# Reading a nanobody interface on a Lar family protein

## The surface the binder covers

The target is a restriction alleviation protein of the Lar family, from Dorea. The binder, a nanobody, lies across a surface built mainly from strands: greasy and aromatic in the middle, with polar and charged residues around the rim. No experiment has tested anything described here; structures and outcomes alike are computed, model-based predictions.

Target sequence: MKYSERLKPCPFCGKKAEFRTNTTGTNGENFKYRFNIRCRNCGMNSSHIYGVEITFRNGDFVIIEDESDKAVEEWNRRAEDGKTD

Starting binder sequence: QVQLVQSGGGLVQAGGSLRLSCAASVRSSLIPMMGWYRQAPGKQRELVADILILGLENYADSGKGRFTISRDNAKNTVYLQMNRLKPEDTAVYYCHADTFEYKEEAAWGQGTQVTVSS

Co-folded model of the target and the binder:
């Protein structure tokens, strides 16, 4: 189940939405990944920038923060609500 | 130092498909993100796709519904499936990984040429 397949169409133009990386990198201990969701066609962005942060500890990765599901849920709520002016 | 060994690539007719592979020398738990970049002659290196260890994938515009990235964490390998190839996809493709190594440097594969003839 791909994350991109969980995105409902853009609430403004009805075209496909996608994840878009804003920043990525490590500080030597933690990997930080910032992203948003946007429409490929009209450029409508999610209202927030979301984060994933992962570290390595005791021989395995450890999730410090994972906003991936929250990002999908908030995007899809806007699509279902069909926001009015 | 993490080594990234690429395979796949080559010459293909327009409309054809290729699958690129990249195997890492360390366990996937040390590699929070893997991905693919490409560089065509006279152009800057550009992101094609990346994928987190958690499975979140991100695609740049260049592959527009034709490319699929996947990651097999058990094999420490990332793949790029490229379908409906066009001459403008001709480039050197580089595997990339962010790792939890002490050196803080990203790892890059050796590059593989993809040439799409019309």
């Amino acid at each position: 189940m791909k994350y991109s397949e969980r995105l409902k169409p853009c609430p403004f133009c009805g075209k496909k939405a996608e994840f878009r990386t804003n920043t990525t990198g490590t500080n030597g201990e933690n990997f930080k990944y910032r992203f948003n969701i946007r429409c490929r066609n009209c450029g409508m962005n999610s209202s927030h920038i979301y984060g994933v942060e992962i570290t390595f500890r005791n021989g395995d990765f450890v999730i410090i923060e994972d906003e991936s599901d929250k990002a999908v849920e908030e995007w899809n709520r806007r699509a279902e609500d069909g926001k009015t002016d | 130092q993490v080594q990234l060994v690429q395979s796949g690539g080559g010459l293909v007719q327009a409309g054809g498909s290729l699958r690129l592979s990249c195997a890492a020398s360390v366990r996937s738990s040390l590699i929070p993100m893997m991905g693919w970049y490409r560089q065509a002659p006279g152009k800057q290196r550009e992101l094609v796709a990346d994928i987190l260890i958690l499975g979140l994938e991100n695609y740049a515009d260049s592959g527009k519904g034709r490319f699929t990235i996947s990651r097999d964490n058990a094999k420490n390998t990332v793949y790029l499936q490229m379908n409906r190839l066009k001459p403008e996809d001709t480039a050197v493709y580089y595997c990339h990984a962010d790792t939890f190594e002490y050196k803080e440097e990203a790892a890059w594969g050796q590059g593989t040429q993809v040439t799409v003839s019309s």

Numbering runs sequentially along each chain, not by an antibody scheme. In the starting model, the binder's three variable loops (CDR1, CDR2 and CDR3) share the work. Binder Leu30, Pro32 and Met33 in CDR1, Leu52, Ile53, Leu54 and Leu56 in CDR2, and Phe100 in CDR3 cover the target's greasy center, including Phe31, Tyr33, Phe56 and Phe61. At the rim, binder Glu57 and Asn58 hydrogen-bond to target Ser4 and Thr21, and binder Asp61 forms a salt bridge with target Arg40. This design is the first template; a replacement is carried forward only if it ranks above the template.

## CDR2 and CDR1 on the strands

Trial 1 makes the replacement Leu54Tyr in CDR2. The variant's engagement with the target likely fades, and by a large margin, so the template stays. Leu54 sits against the target's Ile54, Phe61, Ile63 and Asp66. With Tyr54 the model gives no trustworthy placement, so new contacts cannot be read. Tyrosine's greater bulk may not fit this mostly greasy spot.

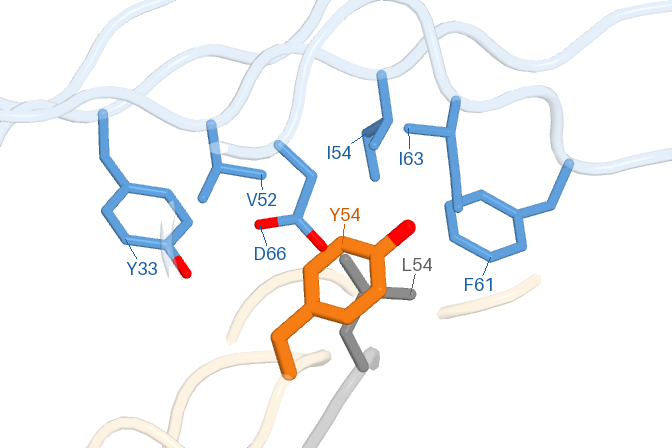
Leu54Tyr in close-up, with the old side chain in gray, the new one in orange and target residues Tyr33, Val52, Ile54, Phe61, Ile63 and Asp66 in blue. These views use one predicted model apiece and draw its polar contacts as dashes; a bond that most other predictions lack is treated as absent in the text.

Trial 2 combines Ser29Asp in CDR1 with Glu57Val in CDR2. For binding to the target, the pair is predicted to be strongly detrimental; the template is unchanged. Ser29 rests on target Asp60, while Glu57 touches target Lys2 and hydrogen-bonds to target Ser4. Neither new side chain is placed reliably. A second acid near Asp60 may repel it, but the trial cannot separate the two replacements.

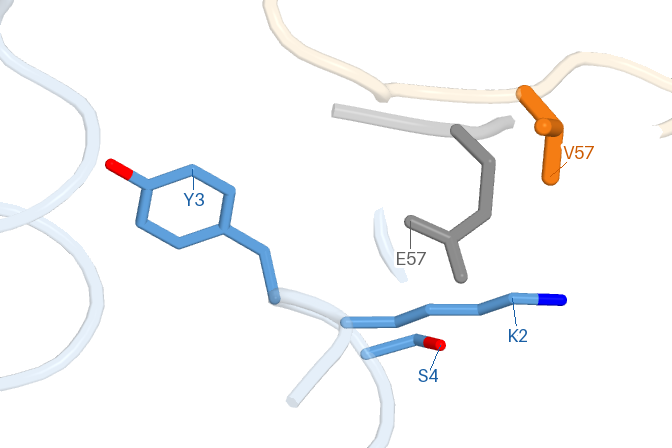
Glu57Val in close-up, with target residues Lys2, Tyr3 and Ser4.

Trial 3 tests Ser29Leu alone. Benchmarked against the template, the variant is computed to rank far lower for binding, and the template holds. The small, polar Ser29 lies against target Asp60; the model cannot settle where Leu29 goes. A larger, greasy side chain is probably a poor partner for that acid.

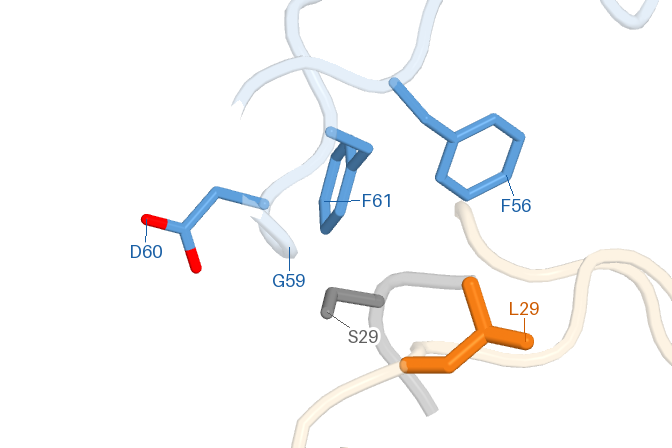
Ser29Leu in close-up, with target residues Phe56, Gly59, Asp60 and Phe61.

Trial 4 introduces Tyr59Trp at the end of CDR2. The variant's engagement with the target likely fades severely, leaving the template in place. Tyr59 has only glancing contact with target Lys2, Glu18 and Arg40, and Trp59 has no dependable modelled position. Such slight contacts do not explain so large a predicted loss.

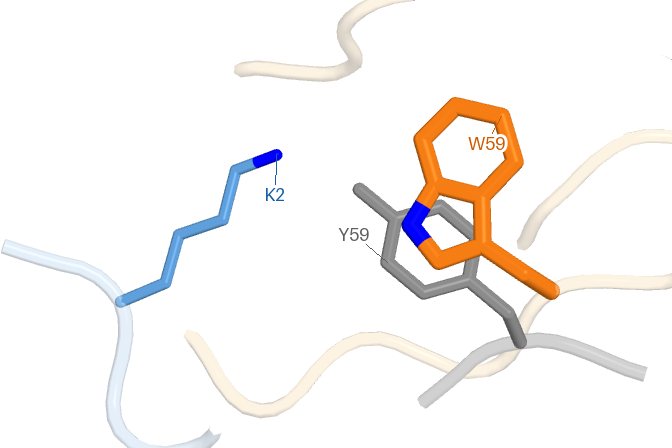
Tyr59Trp in close-up, with target residue Lys2.

Trial 5 makes the replacement Pro32Leu in CDR1. For binding to the target, it is predicted to be highly detrimental, so the template stays. Pro32 lies against target Phe31. Leu32 is also greasy, yet the model finds no reliable arrangement for it; its extra bulk over proline may be the difficulty.

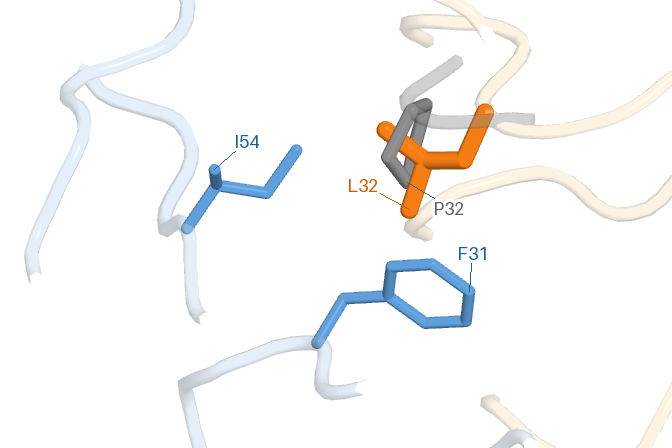
Pro32Leu in close-up, with target residues Phe31 and Ile54.

## CDR3 joins the aromatic center

Trial 6 pairs Leu56Phe in CDR2 with Phe100Asp in CDR3. Benchmarked against the template, the double variant is predicted to rank far lower for binding and is not carried forward. Leu56 nestles among target Tyr3, Phe19, Tyr33 and Phe35. Phe100 covers target Glu29, Asn30, Phe31, Ile54, Thr55 and Phe56. Both new placements are uncertain. Putting a charge where Phe100 meets greasy residues is a plausible cost, though the effect of Leu56Phe remains unseparated.

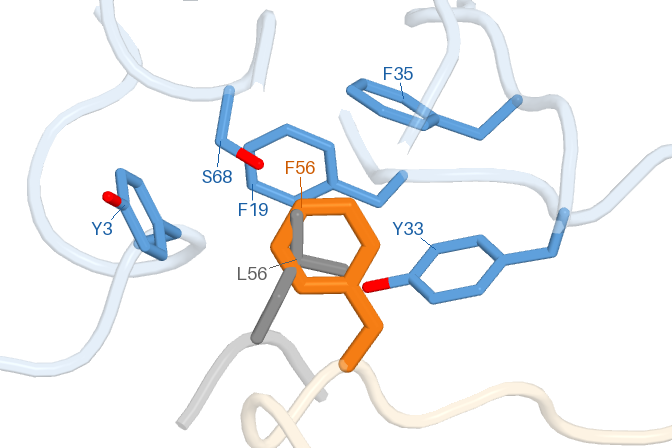
Leu56Phe in close-up, with target residues Tyr3, Phe19, Tyr33, Phe35 and Ser68.

Trial 7 makes the replacement Ser29Tyr in CDR1. The variant's engagement with the target likely fades, though less drastically than in the trials above, and the template stands. Ser29's contact with target Asp60 gives way to a faint touch on target Gly59. Elsewhere, Arg27 loses its hydrogen bond to the Gly59 backbone, Leu52 leaves target Val52 and Leu54 leaves target Ile54. Tyrosine's size may disturb the neighboring contacts.

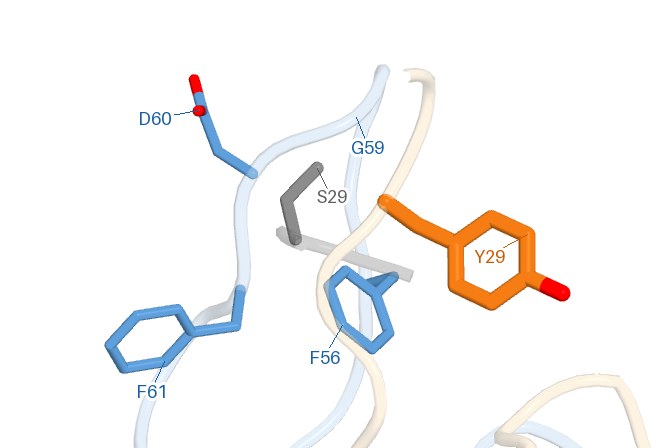
Ser29Tyr in close-up, with target residues Phe56, Gly59, Asp60 and Phe61.

Trial 8 makes the replacement Leu30Gly in CDR1. For binding to the target, it is predicted to be beneficial, and the variant becomes the new template. Leu30's packing on target Phe56 shrinks to light contact with Phe56 and Phe61. Arg27, Ser29 and Leu54 lose their contacts with target Gly59, Asp60 and Ile54 respectively, but Leu56 gains target Ser68 and Phe100 gains target Phe61. Less bulk at position 30 may let Phe100 settle better, although the mixed contacts do not prove it.

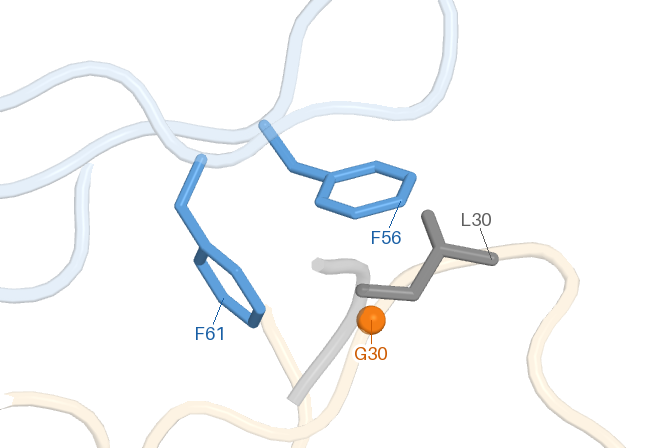
Leu30Gly in close-up, with target residues Phe56 and Phe61.

Trial 9 combines Met33Ile in CDR1 with Asn58Arg in CDR2. Benchmarked against the new template, the pair is computed to rank far lower for binding; the template remains. Met33 packs against target Thr24, Phe31 and Tyr33, while Asn58 packs on target Thr21 and hydrogen-bonds to both its side chain and backbone. Neither replacement is confidently placed. Arginine's length and charge may upset the compact Asn58 contact, but Met33Ile could also contribute.

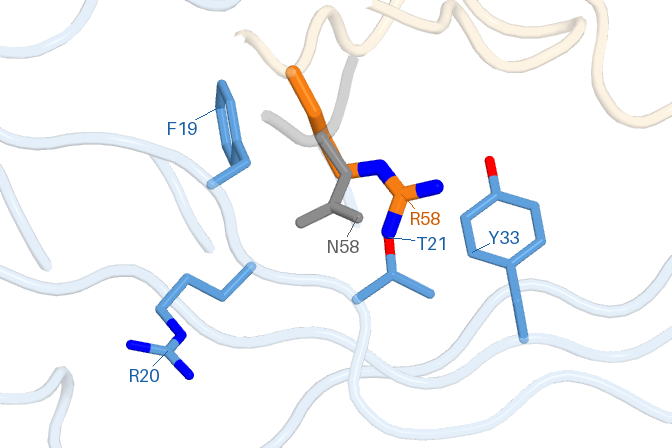
Asn58Arg in close-up, with target residues Phe19, Arg20, Thr21 and Tyr33.

Trial 10 joins Asp50Tyr and Ile53Phe, both in CDR2. The variant's engagement with the target likely fades greatly, so the template is kept. Asp50 only brushes target Thr21, whereas Ile53 packs on target Phe61. The model yields no firm position for either new ring. Both replacements add bulk, which may be hard to accommodate; which one matters more is unknown.

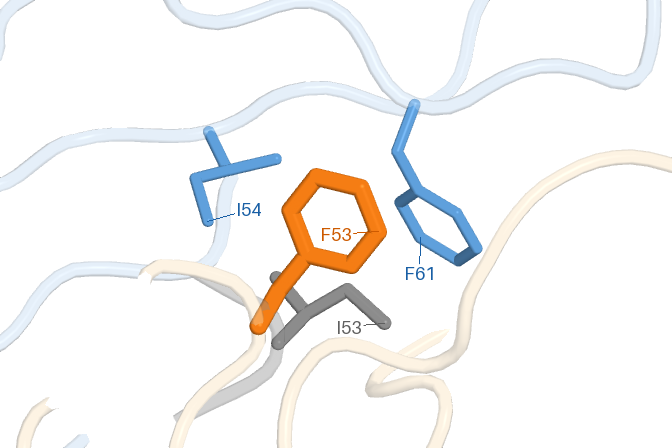
Ile53Phe in close-up, with target residues Ile54 and Phe61.

Trial 11 combines Gly30Phe in CDR1 with Tyr102Glu in CDR3. For binding to the target, the pair is predicted to be strongly detrimental, and the template does not change. Gly30 lightly touches target Phe56 and Phe61; Tyr102 packs on target Asn27 and Gly28. The replacements lack a credible pose. Restoring bulk at position 30 may be unfavorable, but Tyr102Glu prevents a clean reading.

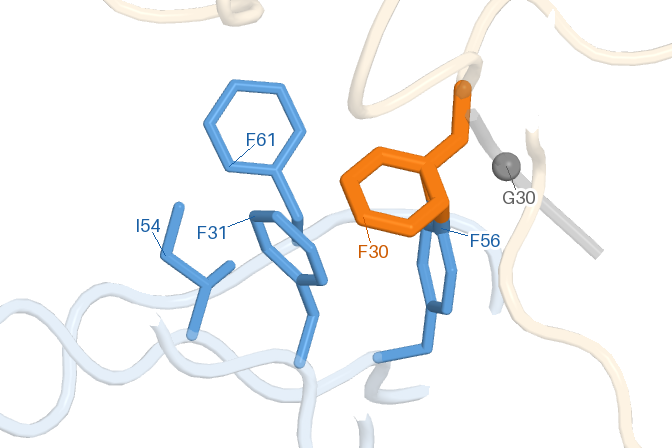
Gly30Phe in close-up, with target residues Phe31, Ile54, Phe56 and Phe61.

## The turn of CDR2 and its surroundings

Trial 12 makes the replacement Gly55Val in CDR2. Benchmarked against the template, the variant is predicted to rank far lower for binding and is set aside. Gly55 makes only slight contact with target Tyr3, and Val55 cannot be placed with confidence. There may be little room here for any added side chain.

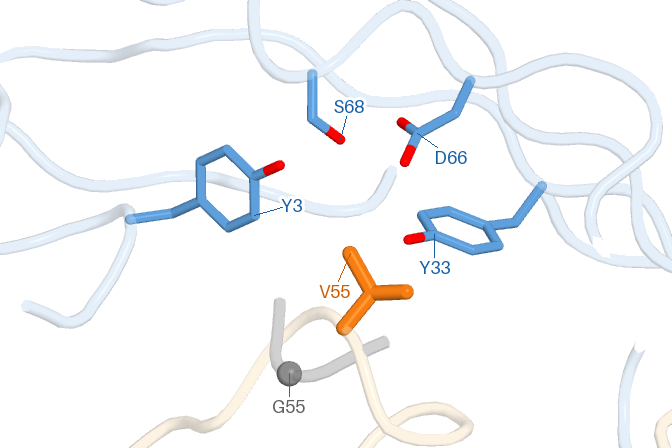
Gly55Val in close-up, with target residues Tyr3, Tyr33, Asp66 and Ser68.

Trial 13 pairs Ile53Met with Leu54Phe in CDR2. The variant's engagement with the target likely fades by a wide margin; the template stays. In this template, Ile53 packs on target Phe61 and Leu54 on target Ile63. Their replacements have no secure modelled positions. The larger Phe54 ring may crowd the site, but the loss cannot be assigned to it alone.

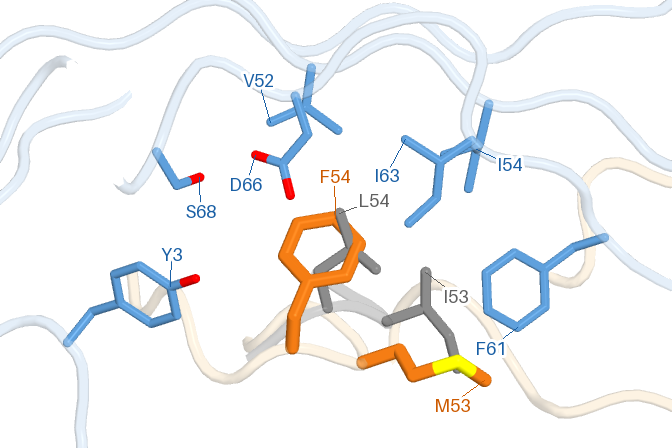
Ile53Met and Leu54Phe in close-up, with target residues Tyr3, Val52, Ile54, Phe61, Ile63, Asp66 and Ser68.

Trial 14 combines Leu54Ile in CDR2 with Lys103Leu in CDR3. For binding to the target, the pair is predicted to be beneficial, and it becomes the new template. Ile54 keeps target Ile63, adds packing on target Tyr3 and Val52, and its backbone hydrogen-bonds to Tyr3. Lys103 has no steady target contact, but Leu103 packs on target Phe31. Asp98 also gains a hydrogen bond to target Tyr33, while Met33 and Leu52 give up contact with Phe31. Greasy contacts at both replaced positions may help; their shares are unresolved.

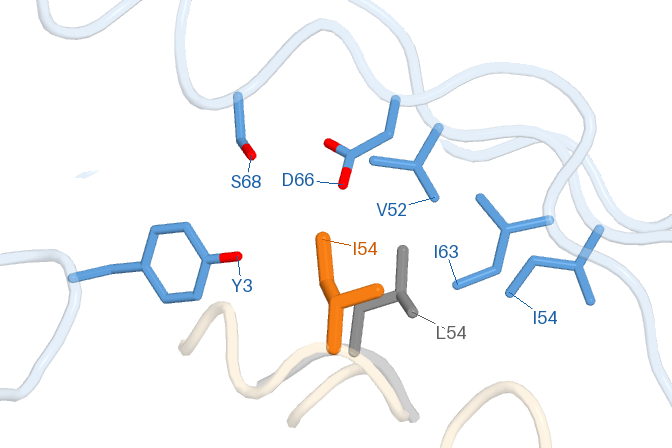
Leu54Ile in close-up, with target residues Tyr3, Val52, Ile54, Ile63, Asp66 and Ser68.

Trial 15 makes the replacement Ser28Ile in CDR1. Benchmarked against the template, the variant is computed to rank far lower for binding, so the template holds. Ser28 grazes target Phe56 and Gly59; Ile28 has no steady contact, and the whole pose shifts. Asn58 gains a hydrogen bond to target Thr21, but Pro32 and Met33 lose target Tyr33, and Leu52 loses target Val52. Those lost greasy contacts may outweigh the gain.

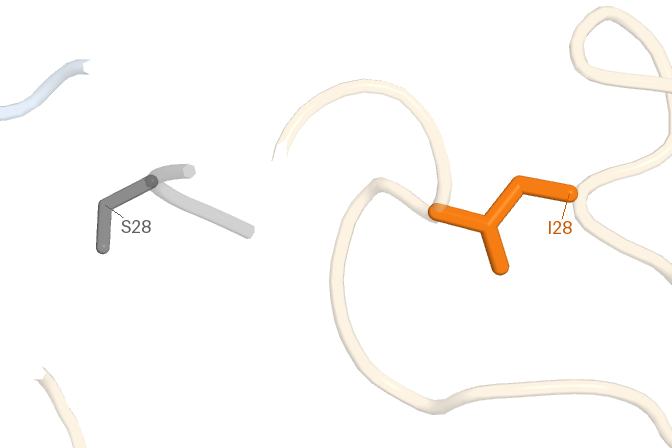
Ser28Ile in close-up, with the old binder laid onto the new pose and no target residue close enough to be drawn.

## CDR1 and CDR3 around Phe31

Trial 16 makes the replacement Asp98Glu in CDR3. The variant's engagement with the target likely fades, and the template is retained. Asp98 packs on target Phe31 and hydrogen-bonds to target Tyr33. Glu98 keeps the charge but only skims Thr24 and Phe31. Phe100 gains target Glu29, while Leu103 loses Phe31. Weaker contact with the Phe31 ring is a likely part of the cost.

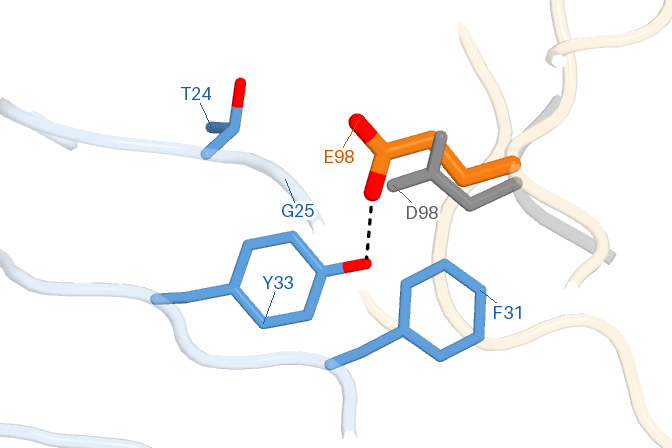
Asp98Glu in close-up, with target residues Thr24, Gly25, Phe31 and Tyr33.

Trial 17 joins Pro32Val in CDR1 and Asp98Ile in CDR3. For binding to the target, the pair is predicted to be beneficial, and it becomes the template. Val32 keeps target Phe31 and Ile54, exchanging Tyr33 for Phe61. Ile98 gives up the hydrogen bond to Tyr33 but still packs on Phe31, which Met33 and Leu52 now also reach. Replacing a charge with a greasy side chain beside Phe31 may help, though Pro32Val shares the result.

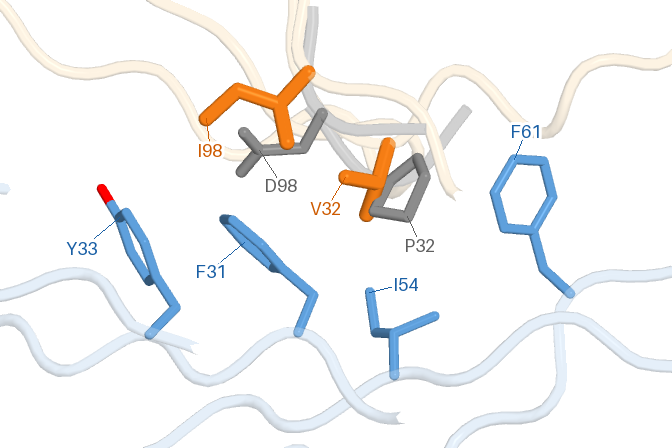
Pro32Val and Asp98Ile in close-up, with target residues Phe31, Tyr33, Ile54 and Phe61.

Trial 18 combines Tyr102Asn and Glu104Asn, both in CDR3. Benchmarked against the template, the variant is predicted to rank about equally for binding, so the template stays. Neither residue at position 102 has steady target contact. Glu104 lightly touches target Thr26 and Gly28; Asn104 touches only Thr26. Ser29 gains target Phe56, while Phe100 loses Ile54 and Leu103 loses Glu29. Little was at stake at the replaced positions, which may be why little changes.

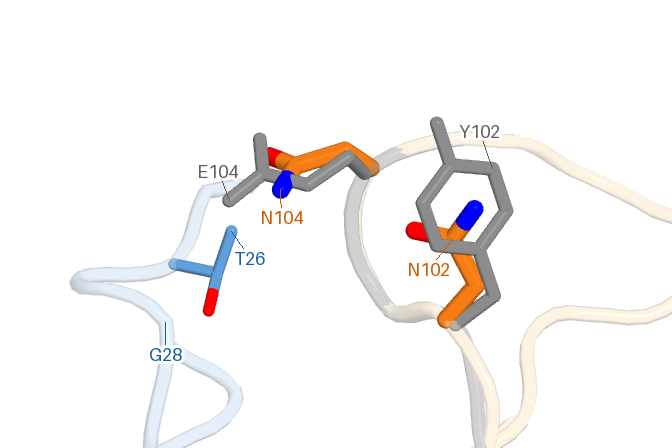
Tyr102Asn and Glu104Asn in close-up, with target residues Thr26 and Gly28.

## The assembled interface

The overall best is the design from trial 17, predicted to rank far above the start. It carries Leu30Gly, Pro32Val, Leu54Ile, Asp98Ile and Lys103Leu.

Best binder sequence: QVQLVQSGGGLVQAGGSLRLSCAASVRSSGIVMMGWYRQAPGKQRELVADILIIGLENYADSGKGRFTISRDNAKNTVYLQMNRLKPEDTAVYYCHAITFEYLEEAAWGQGTQVTVSS

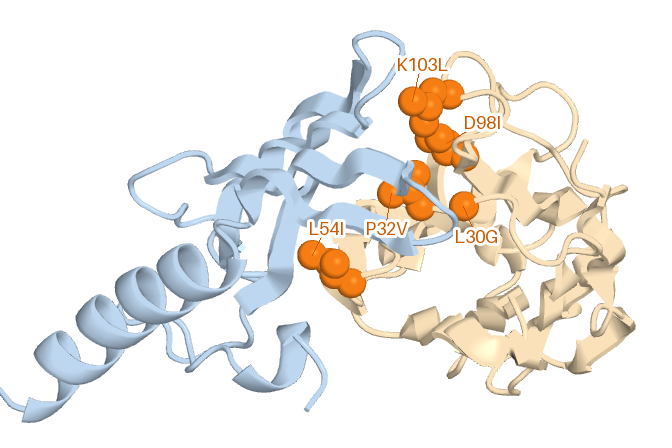
The whole final complex, with the target in pale blue, the binder in pale orange and the side chains that differ from the start as orange spheres.

## What this target wants from a binder

The predictions favor a greasy center closed around target Phe31, Tyr33 and Phe61. Binder positions 32, 33, 52, 53, 56, 98, 100 and 103 supply it with aliphatic side chains, methionine and one phenylalanine. Position 54 favors a compact aliphatic residue: both aromatic replacements fare badly, one of them in a pair, while isoleucine appears only in a favorable pair.

Small residues seem to suit positions 29, 30 and 55. Every replacement of Ser29 ranks lower, although aspartate was tried only in a pair. At the rim, the models keep polar Glu57 and Asn58 near target Ser4 and Thr21, and Asp61 in a salt bridge, now with target Arg20. Asp61 was never varied, so its value is inferred from contacts alone.

The predictions advise against added bulk at the tight CDR positions and against an acid facing Phe31 from position 98. Greasy character alone is not enough, as Pro32Leu shows: size has to fit too. Where replacements came in pairs, these lessons remain provisional.